# Tuning an antibody Fv against a restriction endonuclease

The target is an Actinomycetes restriction endonuclease, possibly just one domain of it. All structures and binding effects here are model predictions, and experiments might disagree.

Target: MAQVDPSVRPASLRDVECLWLTAMTESADCVYFSLAGYAEEARARADQLRVPLFVLDLTGTPQPVNAMADALDAGDA

Starting design: VH: EVQLVQSGAEVKKPGSSVKVSCKASGGSLRKSPISWVRQAPGQGLEWMGGYAPKLGLPNYAQKFQGRVTITADESTSTAYMELSSLRSEDTAVYYCARLVKDDYSSSSNSPSFVFYWGQGTLVTVSS VL: DIQMTQSPSSLSASVGDRVTITCRASQSDSYWLNWYQQKPGKAPKLLIYDISNLKSGVPSRFSGSGSGTDFTLTISSLQPEDFATYYCQQFDVLSLTFGQGTKLEIK

The two are predicted to dock like this:
């Protein structure tokens, strides 16, 4: 399950947890893509929940933001 | 509709253990997070811990760390809570509660999450 | 850890009264906040989810509001069946916290 967040505000703690809970209840893996980045606490929680986080750069290319995203981007996930 | 059915009431001696089961129906709810909550007579609701299958690890309230074990059997959609070294103050009704996504929210397109509760299991600890 | 403090601990009221119960979280957050009603010998019944959303089948006299650390459950005109204990609940993906409860009794 992928969340693509076009918001101009950084993804919040609640946004990350909502994605994770939704994926949990549907027995799916999840990934978050943000246009505006992530709040500090949102990044920390995503690491605890093993949620890959990406930021879309100005060209629309996903850039990994945490270790889980690094692993997925490298094909190791 | 979600249904959670818990095992029957138990009477236990101090120092023993109890294992309460909680069987869920419904396919999408078989892998949803399960929480365990207890309520001593005349007291409030107290969270004991929970289990999120995708993380593969339970999370326990500090008060119960070391005495509680929460497990799940995904093939039978059954969660278990085992409490060891029972004392008289462990006399309580034990509830399981399951997180469910509520798709009928009147707010935005964002989902809302609610808990559905089992009927409760009375555990009495007496000598 | 987030602590939830309900006020008052108990309350006496008459049928037809407007009742307000408050719940204060120890820190501001973006977690989910629910309200429950519980009658003796029964599991808690969900009334309000995510601060202000009325659960299907719950009478419209119940409402929830609040933001930050302060949340309120209101019963606009108390009915005989509303005498019960009320709990706020805050949860995130890792934990749950309940308020200590508010016992609503007939005057």
């Amino acid at each position: 399950m992928a969340q693509v967040d076009p918001s101009v505000r950084p993804a919040s703690l609640r946004d990350v947890e909502c994605l994770w809970l939704t994926a949990m209840t549907e027995s799916a893996d999840c990934v978050y893509f943000s246009l505006a980045g992530y709040a500090e606490e949102a990044r920390a929680r995503a690491d605890q929940l093993r949620v890959p986080l990406f930021v879309l750069d100005l060209t629309g290319t996903p850039q990994p933001v945490n270790a889980m995203a690094d692993a997925l981007d490298a094909g190791d996930a | 509709e979600v249904q959670l059915v818990q095992s029957g009431a138990e009477v236990k001696k101090p120092g023993s253990s109890v294992k309460v089961s909680c069987k869920a129906s419904g396919g999408s709810l078989r892998k949803s997070p399960i929480s365990w909550v207890r309520q001593a007579p005349g007291q409030g609701l107290e969270w004991m811990g929970g289990y999120a299958p995708k993380l593969g690890l339970p999370n326990y309230a500090q008060k119960f760390q070391g005495r509680v074990t929460i497990t799940a059997d995904e093939s039978t959609s059954t969660a278990y809570m085992e409490l060891s070294s029972l004392r008289s103050e462990d006399t309580a009704v034990y509830y399981c509660a399951r997180l469910v996504k509520d798709d009928y929210s009147s707010s935005s397109n964002s989902p809302s999450f609610v808990f559905y509760w089992g009927q409760g299991t009375l555990v009495t600890v007496s000598s | 850890d987030i602590q939830m403090t309900q006020s008052p601990s108990s309350l006496s009221a008459s049928v037809g009264d407007r009742v307000t119960i408050t719940c204060r979280a120890s820190q501001s957050d973006s977690y989910w906040l629910n309200w429950y009603q519980q009658k003796p010998g029964k599991a808690p019944k969900l009334l309000i989810y995510d601060i202000s959303n009325l659960k299907s089948g719950v009478p419209s006299r119940f409402s929830g509001s609040g933001s930050g650390t302060d949340f309120t459950l209101t019963i606009s005109s108390l009915q005989p069946e509303d005498f019960a204990t009320y709990y706020c609940q805050q949860f995130d993906v890792l934990s749950l916290t309940f308020g200590q409860g508010t016992k609503l009794e007939i005057k």

Binder residues are marked HC (heavy chain) or LC (light chain) and numbered sequentially along each chain. Unmarked residues belong to the target.

The starting design, our first lead, sits on a helix bearing Trp20, Leu21 and Met24. LC Trp32 and LC Val93 pack against this helix, while salt bridges reach Arg14, Glu26, Asp29 and Arg45.

## Mutant 1

HC Lys54 pairs with Asp29, HC Phe113 packs against Cys18, Leu21 and Thr22, and LC Phe91 grazes Leu21. Is HC Lys54→Arg/HC Phe113→Tyr/LC Phe91→Ala a better, worse or equivalent binder?

Prediction: Far worse. No reliable pose emerges, and no single mutation can be blamed.

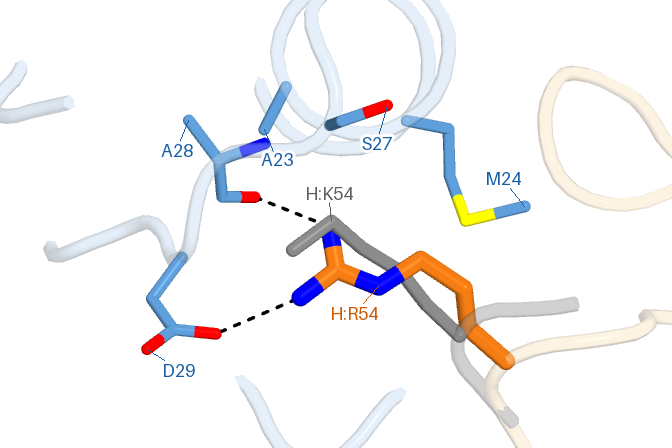
HC Lys54→Arg near Met24, Ala28 and Asp29, with the old side chain gray, the new orange and target residues blue. Each close-up shows one of several predicted models, with close polar atoms joined by dashes; the discussion ignores those that don't recur across predictions.

## Mutant 2

HC Leu99, in CDR-H3, rests against Leu21. How is binding affected by HC Leu99→Gly?

Prediction: Negatively. The pose becomes uncertain; glycine probably removes hydrophobic bulk and loosens the loop.

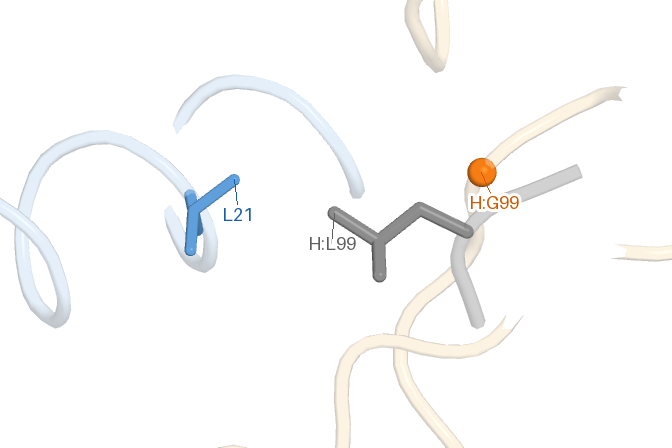
HC Leu99→Gly beside Leu21.

## Mutant 3

HC Phe113, also in CDR-H3, covers Cys18, Leu21 and Thr22. Does HC Phe113→Gly raise binding?

Prediction: No, it lowers it. The model cannot place this mutant confidently, perhaps because the hydrophobic patch loses its cover.

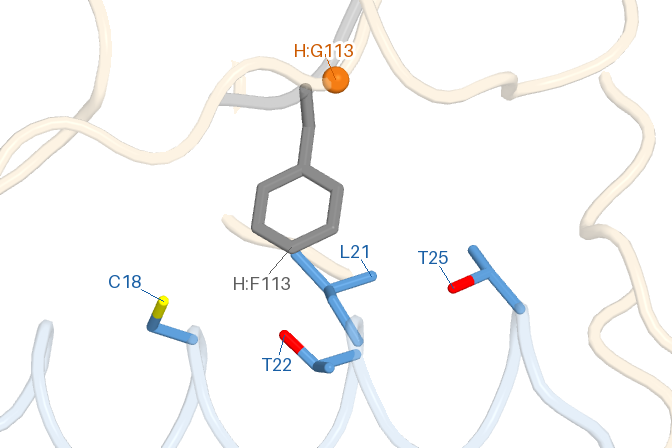
HC Phe113→Gly, laid onto the lead's pose, near Cys18, Leu21 and Thr22.

## Mutant 4

HC Pro53, in CDR-H2, brushes Met24. Should HC Pro53→Thr be considered a gain-of-binding mutation?

Prediction: No, binding is neutral. Threonine brushes Trp20 instead, suggesting a peripheral position.

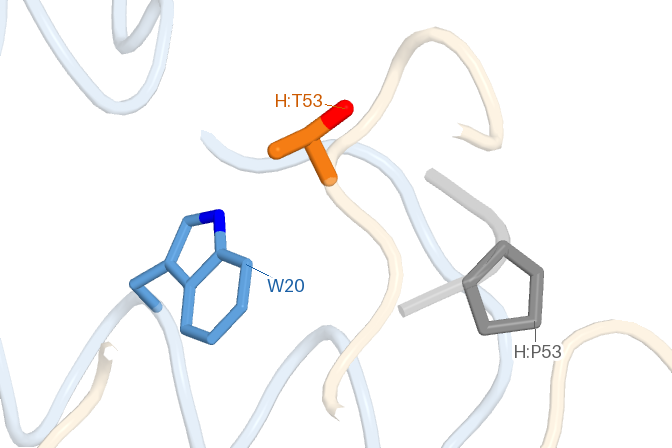
HC Pro53→Thr near Trp20, with the old binder laid onto the new pose.

## Mutant 5

HC Lys54 contacts Met24, Ala28 and Asp29, HC Phe113 lies over Leu21, and LC Leu94 touches Arg45. Does HC Lys54→Thr/HC Phe113→Met/LC Leu94→Phe improve on the current lead's affinity?

Prediction: No, affinity is about equal. Threonine keeps only Met24, but HC Lys31 takes over the Asp29 salt bridge. Methionine still covers Leu21, and phenylalanine adds Gln48 and Leu49. Gains and losses may cancel.

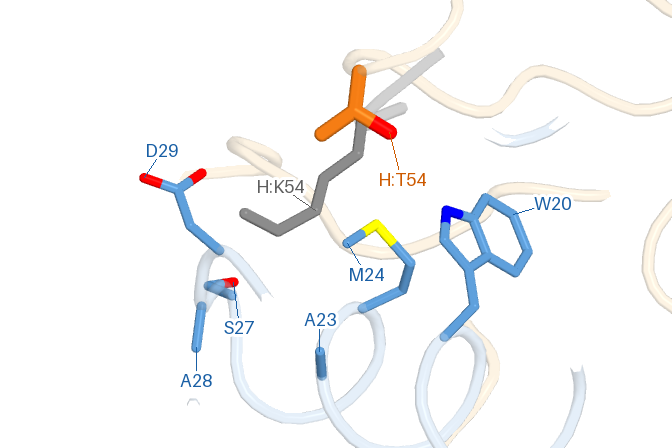
HC Lys54→Thr near Met24, Ala28 and Asp29.

## Mutant 6

HC Lys31, in CDR-H1, touches Ser27, and LC Phe91 skims Leu21. Is HC Lys31→Arg/LC Phe91→Gln a better, worse or equivalent binder?

Prediction: Worse. Arginine retains Ser27, while glutamine makes no lasting contact. A polar group may suit the surroundings of Leu21 poorly, though neither mutation is isolated.

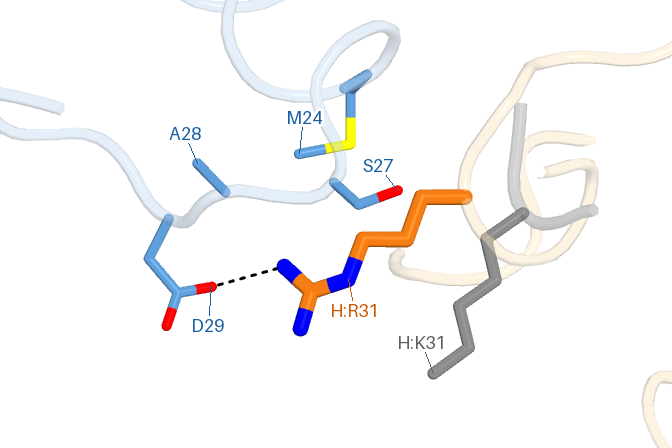
HC Lys31→Arg near Ser27 and Asp29, with the old binder laid onto the new pose.

## Mutant 7

HC Leu55 contacts Trp20, Leu49 and Arg50. LC Asp92 pairs with Arg45 but sits near like-charged Glu17. How is binding affected by HC Leu55→Met/LC Asp92→Arg?

Prediction: Positively, and this becomes the current lead. Methionine packs against Trp20, Met24 and Arg50. Arginine bridges to Glu17, although it now neighbors positive Arg45. Either the repacking or the charge reversal could be responsible.

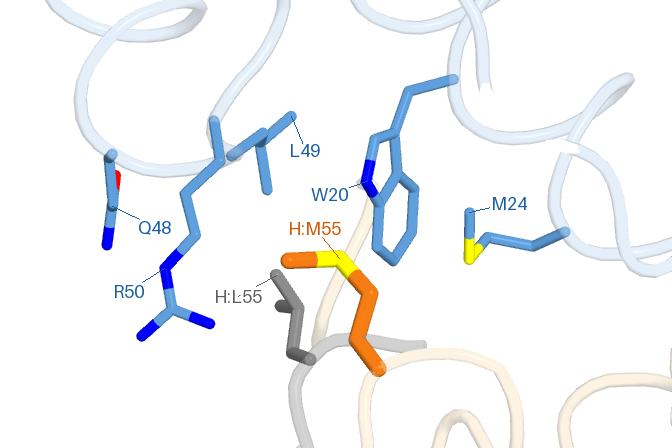
HC Leu55→Met among Trp20, Met24 and Arg50.

## Mutant 8

HC Ala52 touches Trp20, and LC Asp50, in CDR-L2, pairs with Arg14. Does HC Ala52→Gly/LC Asp50→Asn raise binding?

Prediction: No, it lowers it. Glycine loses Trp20, and neutral asparagine offers Arg14 only a hydrogen bond. Both losses plausibly matter.

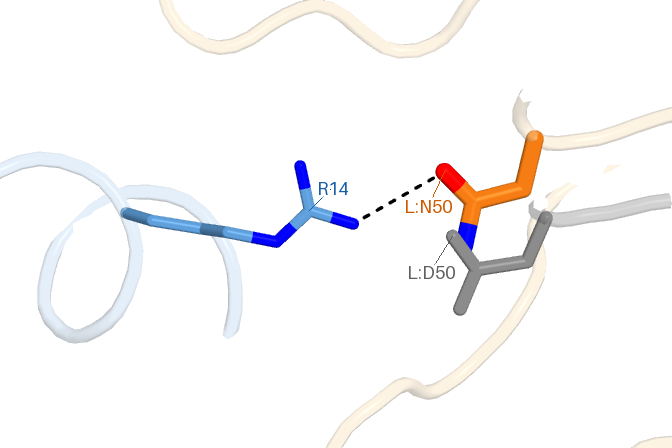
LC Asp50→Asn facing Arg14.

## Mutant 9

In the current lead, LC Phe91 of CDR-L3 packs against Leu21. Should LC Phe91→Val be considered a gain-of-binding mutation?

Prediction: No, it loses binding. Valine makes no stable target contact. It is hydrophobic but probably too short, consistent with the poor showing of the alanine and glutamine mutants.

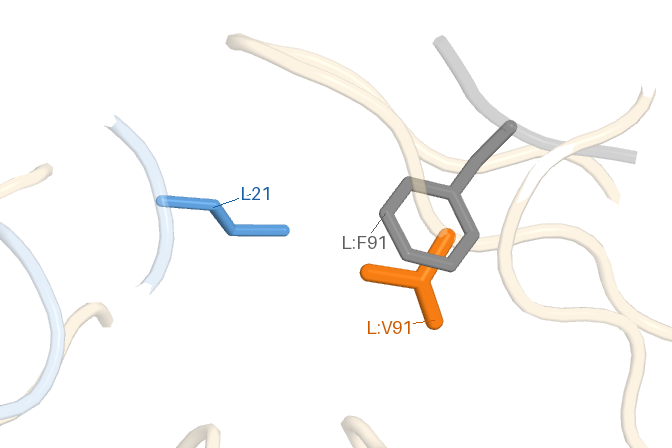
LC Phe91→Val beside Leu21.

## Mutant 10

HC Lys54 pairs with Asp29, and HC Met55 spans Trp20, Met24 and Arg50. Does HC Lys54→Arg/HC Met55→Tyr improve on the current lead's affinity?

Prediction: No, affinity is poorer. Arginine preserves the salt bridge. Tyrosine hydrogen-bonds to Asp29 but abandons Trp20 and Arg50, which may be the larger cost.

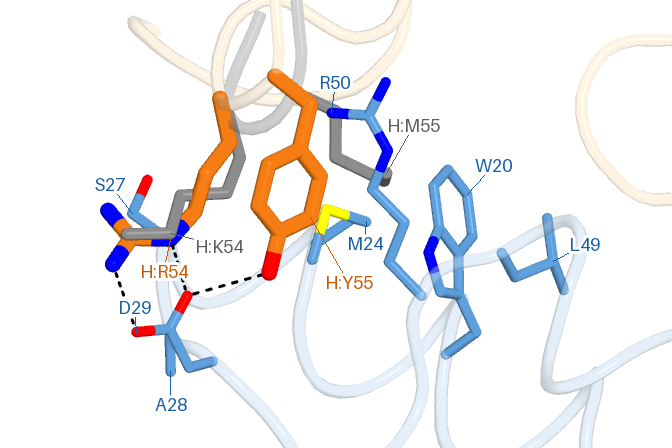
HC Lys54→Arg/HC Met55→Tyr near Trp20, Met24, Asp29 and Arg50.

## Mutant 11

LC Val93, in CDR-L3, nestles among Glu17, Trp20, Leu21 and Leu49. Does LC Val93→Pro make a better, worse or equivalent binder?

Prediction: Better, giving a new lead. Proline keeps those contacts and adds a backbone hydrogen bond to Arg45. Its ring may hold the loop in a favorable shape.

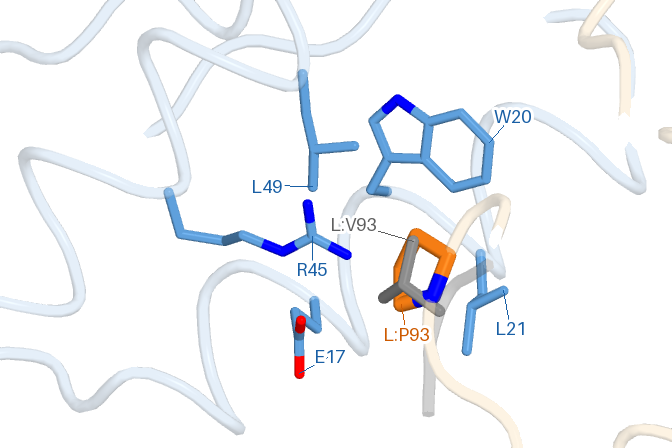
LC Val93→Pro among Glu17, Trp20, Leu21, Arg45 and Leu49.

## Mutant 12

HC Asp103, in CDR-H3, has no consistent target contact. How is binding affected by HC Asp103→Ser?

Prediction: Hardly at all, so the lead stands. Serine also stays clear of the target, which likely explains the indifference.

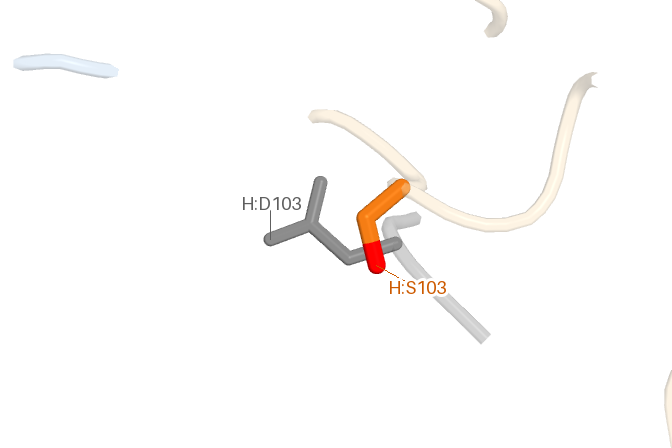
HC Asp103→Ser, with no target residue close enough to draw.

## Mutant 13

HC Leu99 now touches Thr25, and LC Ser30 touches Arg14. Does HC Leu99→Met/LC Ser30→Tyr raise binding?

Prediction: No, binding is flat. Tyrosine keeps Arg14. Methionine retains Thr25 and reaches Leu21, but LC Phe91 loses Leu21, so packing may simply be redistributed.

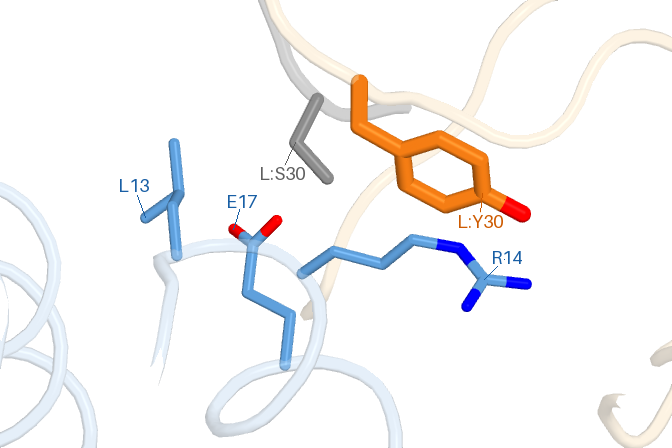
LC Ser30→Tyr near Leu13, Arg14 and Glu17.

## Mutant 14

HC Ala52 meets Trp20, and HC Phe113 covers Leu21, Thr22 and Thr25. Should HC Ala52→Tyr/HC Phe113→Tyr be considered a gain-of-binding mutant?

Prediction: No, it loses binding. HC Tyr52 adds Met24, and HC Tyr113 hydrogen-bonds to Thr22 and the Cys18 backbone. However, other HC contacts with Trp20, Leu49 and Arg50 vanish, suggesting that the extra bulk displaces neighbors.

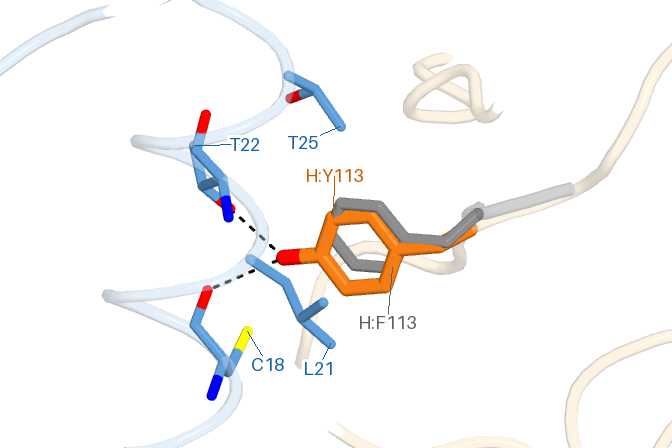
HC Phe113→Tyr near Cys18, Leu21 and Thr22.

## Mutant 15

HC Lys101 pairs with Glu26, HC Asp103 stays off the target, and HC Phe113 covers Leu21, Thr22 and Thr25. Does HC Lys101→Asn/HC Asp103→Ser/HC Phe113→Leu improve on the current lead's affinity?

Prediction: Yes, affinity is better, and this mutant takes the lead. Asparagine gives up the salt bridge, serine remains out of contact, and leucine touches only Leu21. Elsewhere, HC Leu99 regains Leu21 and LC Ser30 hydrogen-bonds to Glu17. The Fv may seat better, but the contacts do not clearly explain the gain. Serine was neutral alone, and the other two mutations are not separated.

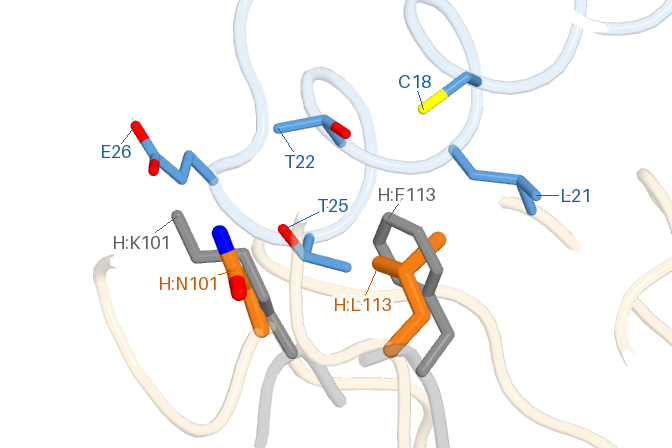
HC Lys101→Asn/HC Phe113→Leu near Leu21, Thr22, Thr25 and Glu26.

## The final design

Mutant 15 is the best overall, with a confidently modelled interface and far better predicted binding than the start. It carries HC Leu55→Met/HC Lys101→Asn/HC Asp103→Ser/HC Phe113→Leu/LC Asp92→Arg/LC Val93→Pro.

Final design: VH: EVQLVQSGAEVKKPGSSVKVSCKASGGSLRKSPISWVRQAPGQGLEWMGGYAPKMGLPNYAQKFQGRVTITADESTSTAYMELSSLRSEDTAVYYCARLVNDSYSSSSNSPSLVFYWGQGTLVTVSS VL: DIQMTQSPSSLSASVGDRVTITCRASQSDSYWLNWYQQKPGKAPKLLIYDISNLKSGVPSRFSGSGSGTDFTLTISSLQPEDFATYYCQQFRPLSLTFGQGTKLEIK

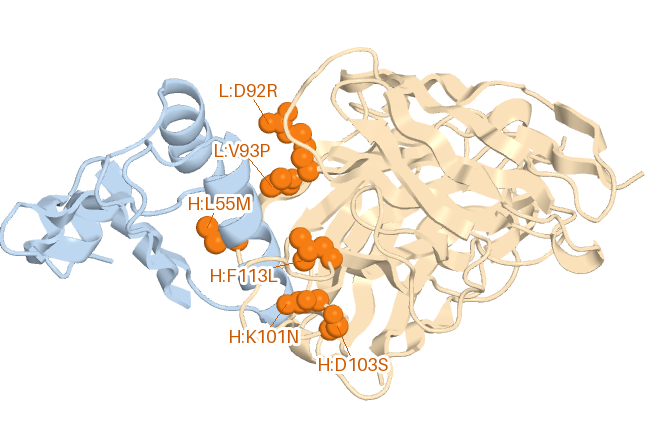
The whole final complex, with the target pale blue, the binder pale orange and mutated side chains as orange spheres.

## What this target wants

The predictions favor hydrophobic cover over Trp20, Leu21 and Met24: phenylalanine at LC 91, proline at LC 93, methionine at HC 55, and nonpolar side chains such as leucine at HC 99 and HC 113. Small HC Ala52 and aromatic LC Trp32 complete the patch.

Around it, the favored design matches charges, setting LC Asp50 against Arg14, LC Arg92 against Glu17 and HC Lys54 against Asp29. The Glu26 salt bridge appears dispensable.

The predictions argue against glycine at HC 99 or HC 113 and against shrinking LC Phe91. With evidence only from combined mutations, they also discourage neutralizing LC Asp50, glycine at HC 52, arginine at HC 54, and tyrosine at HC 52, HC 55 or HC 113.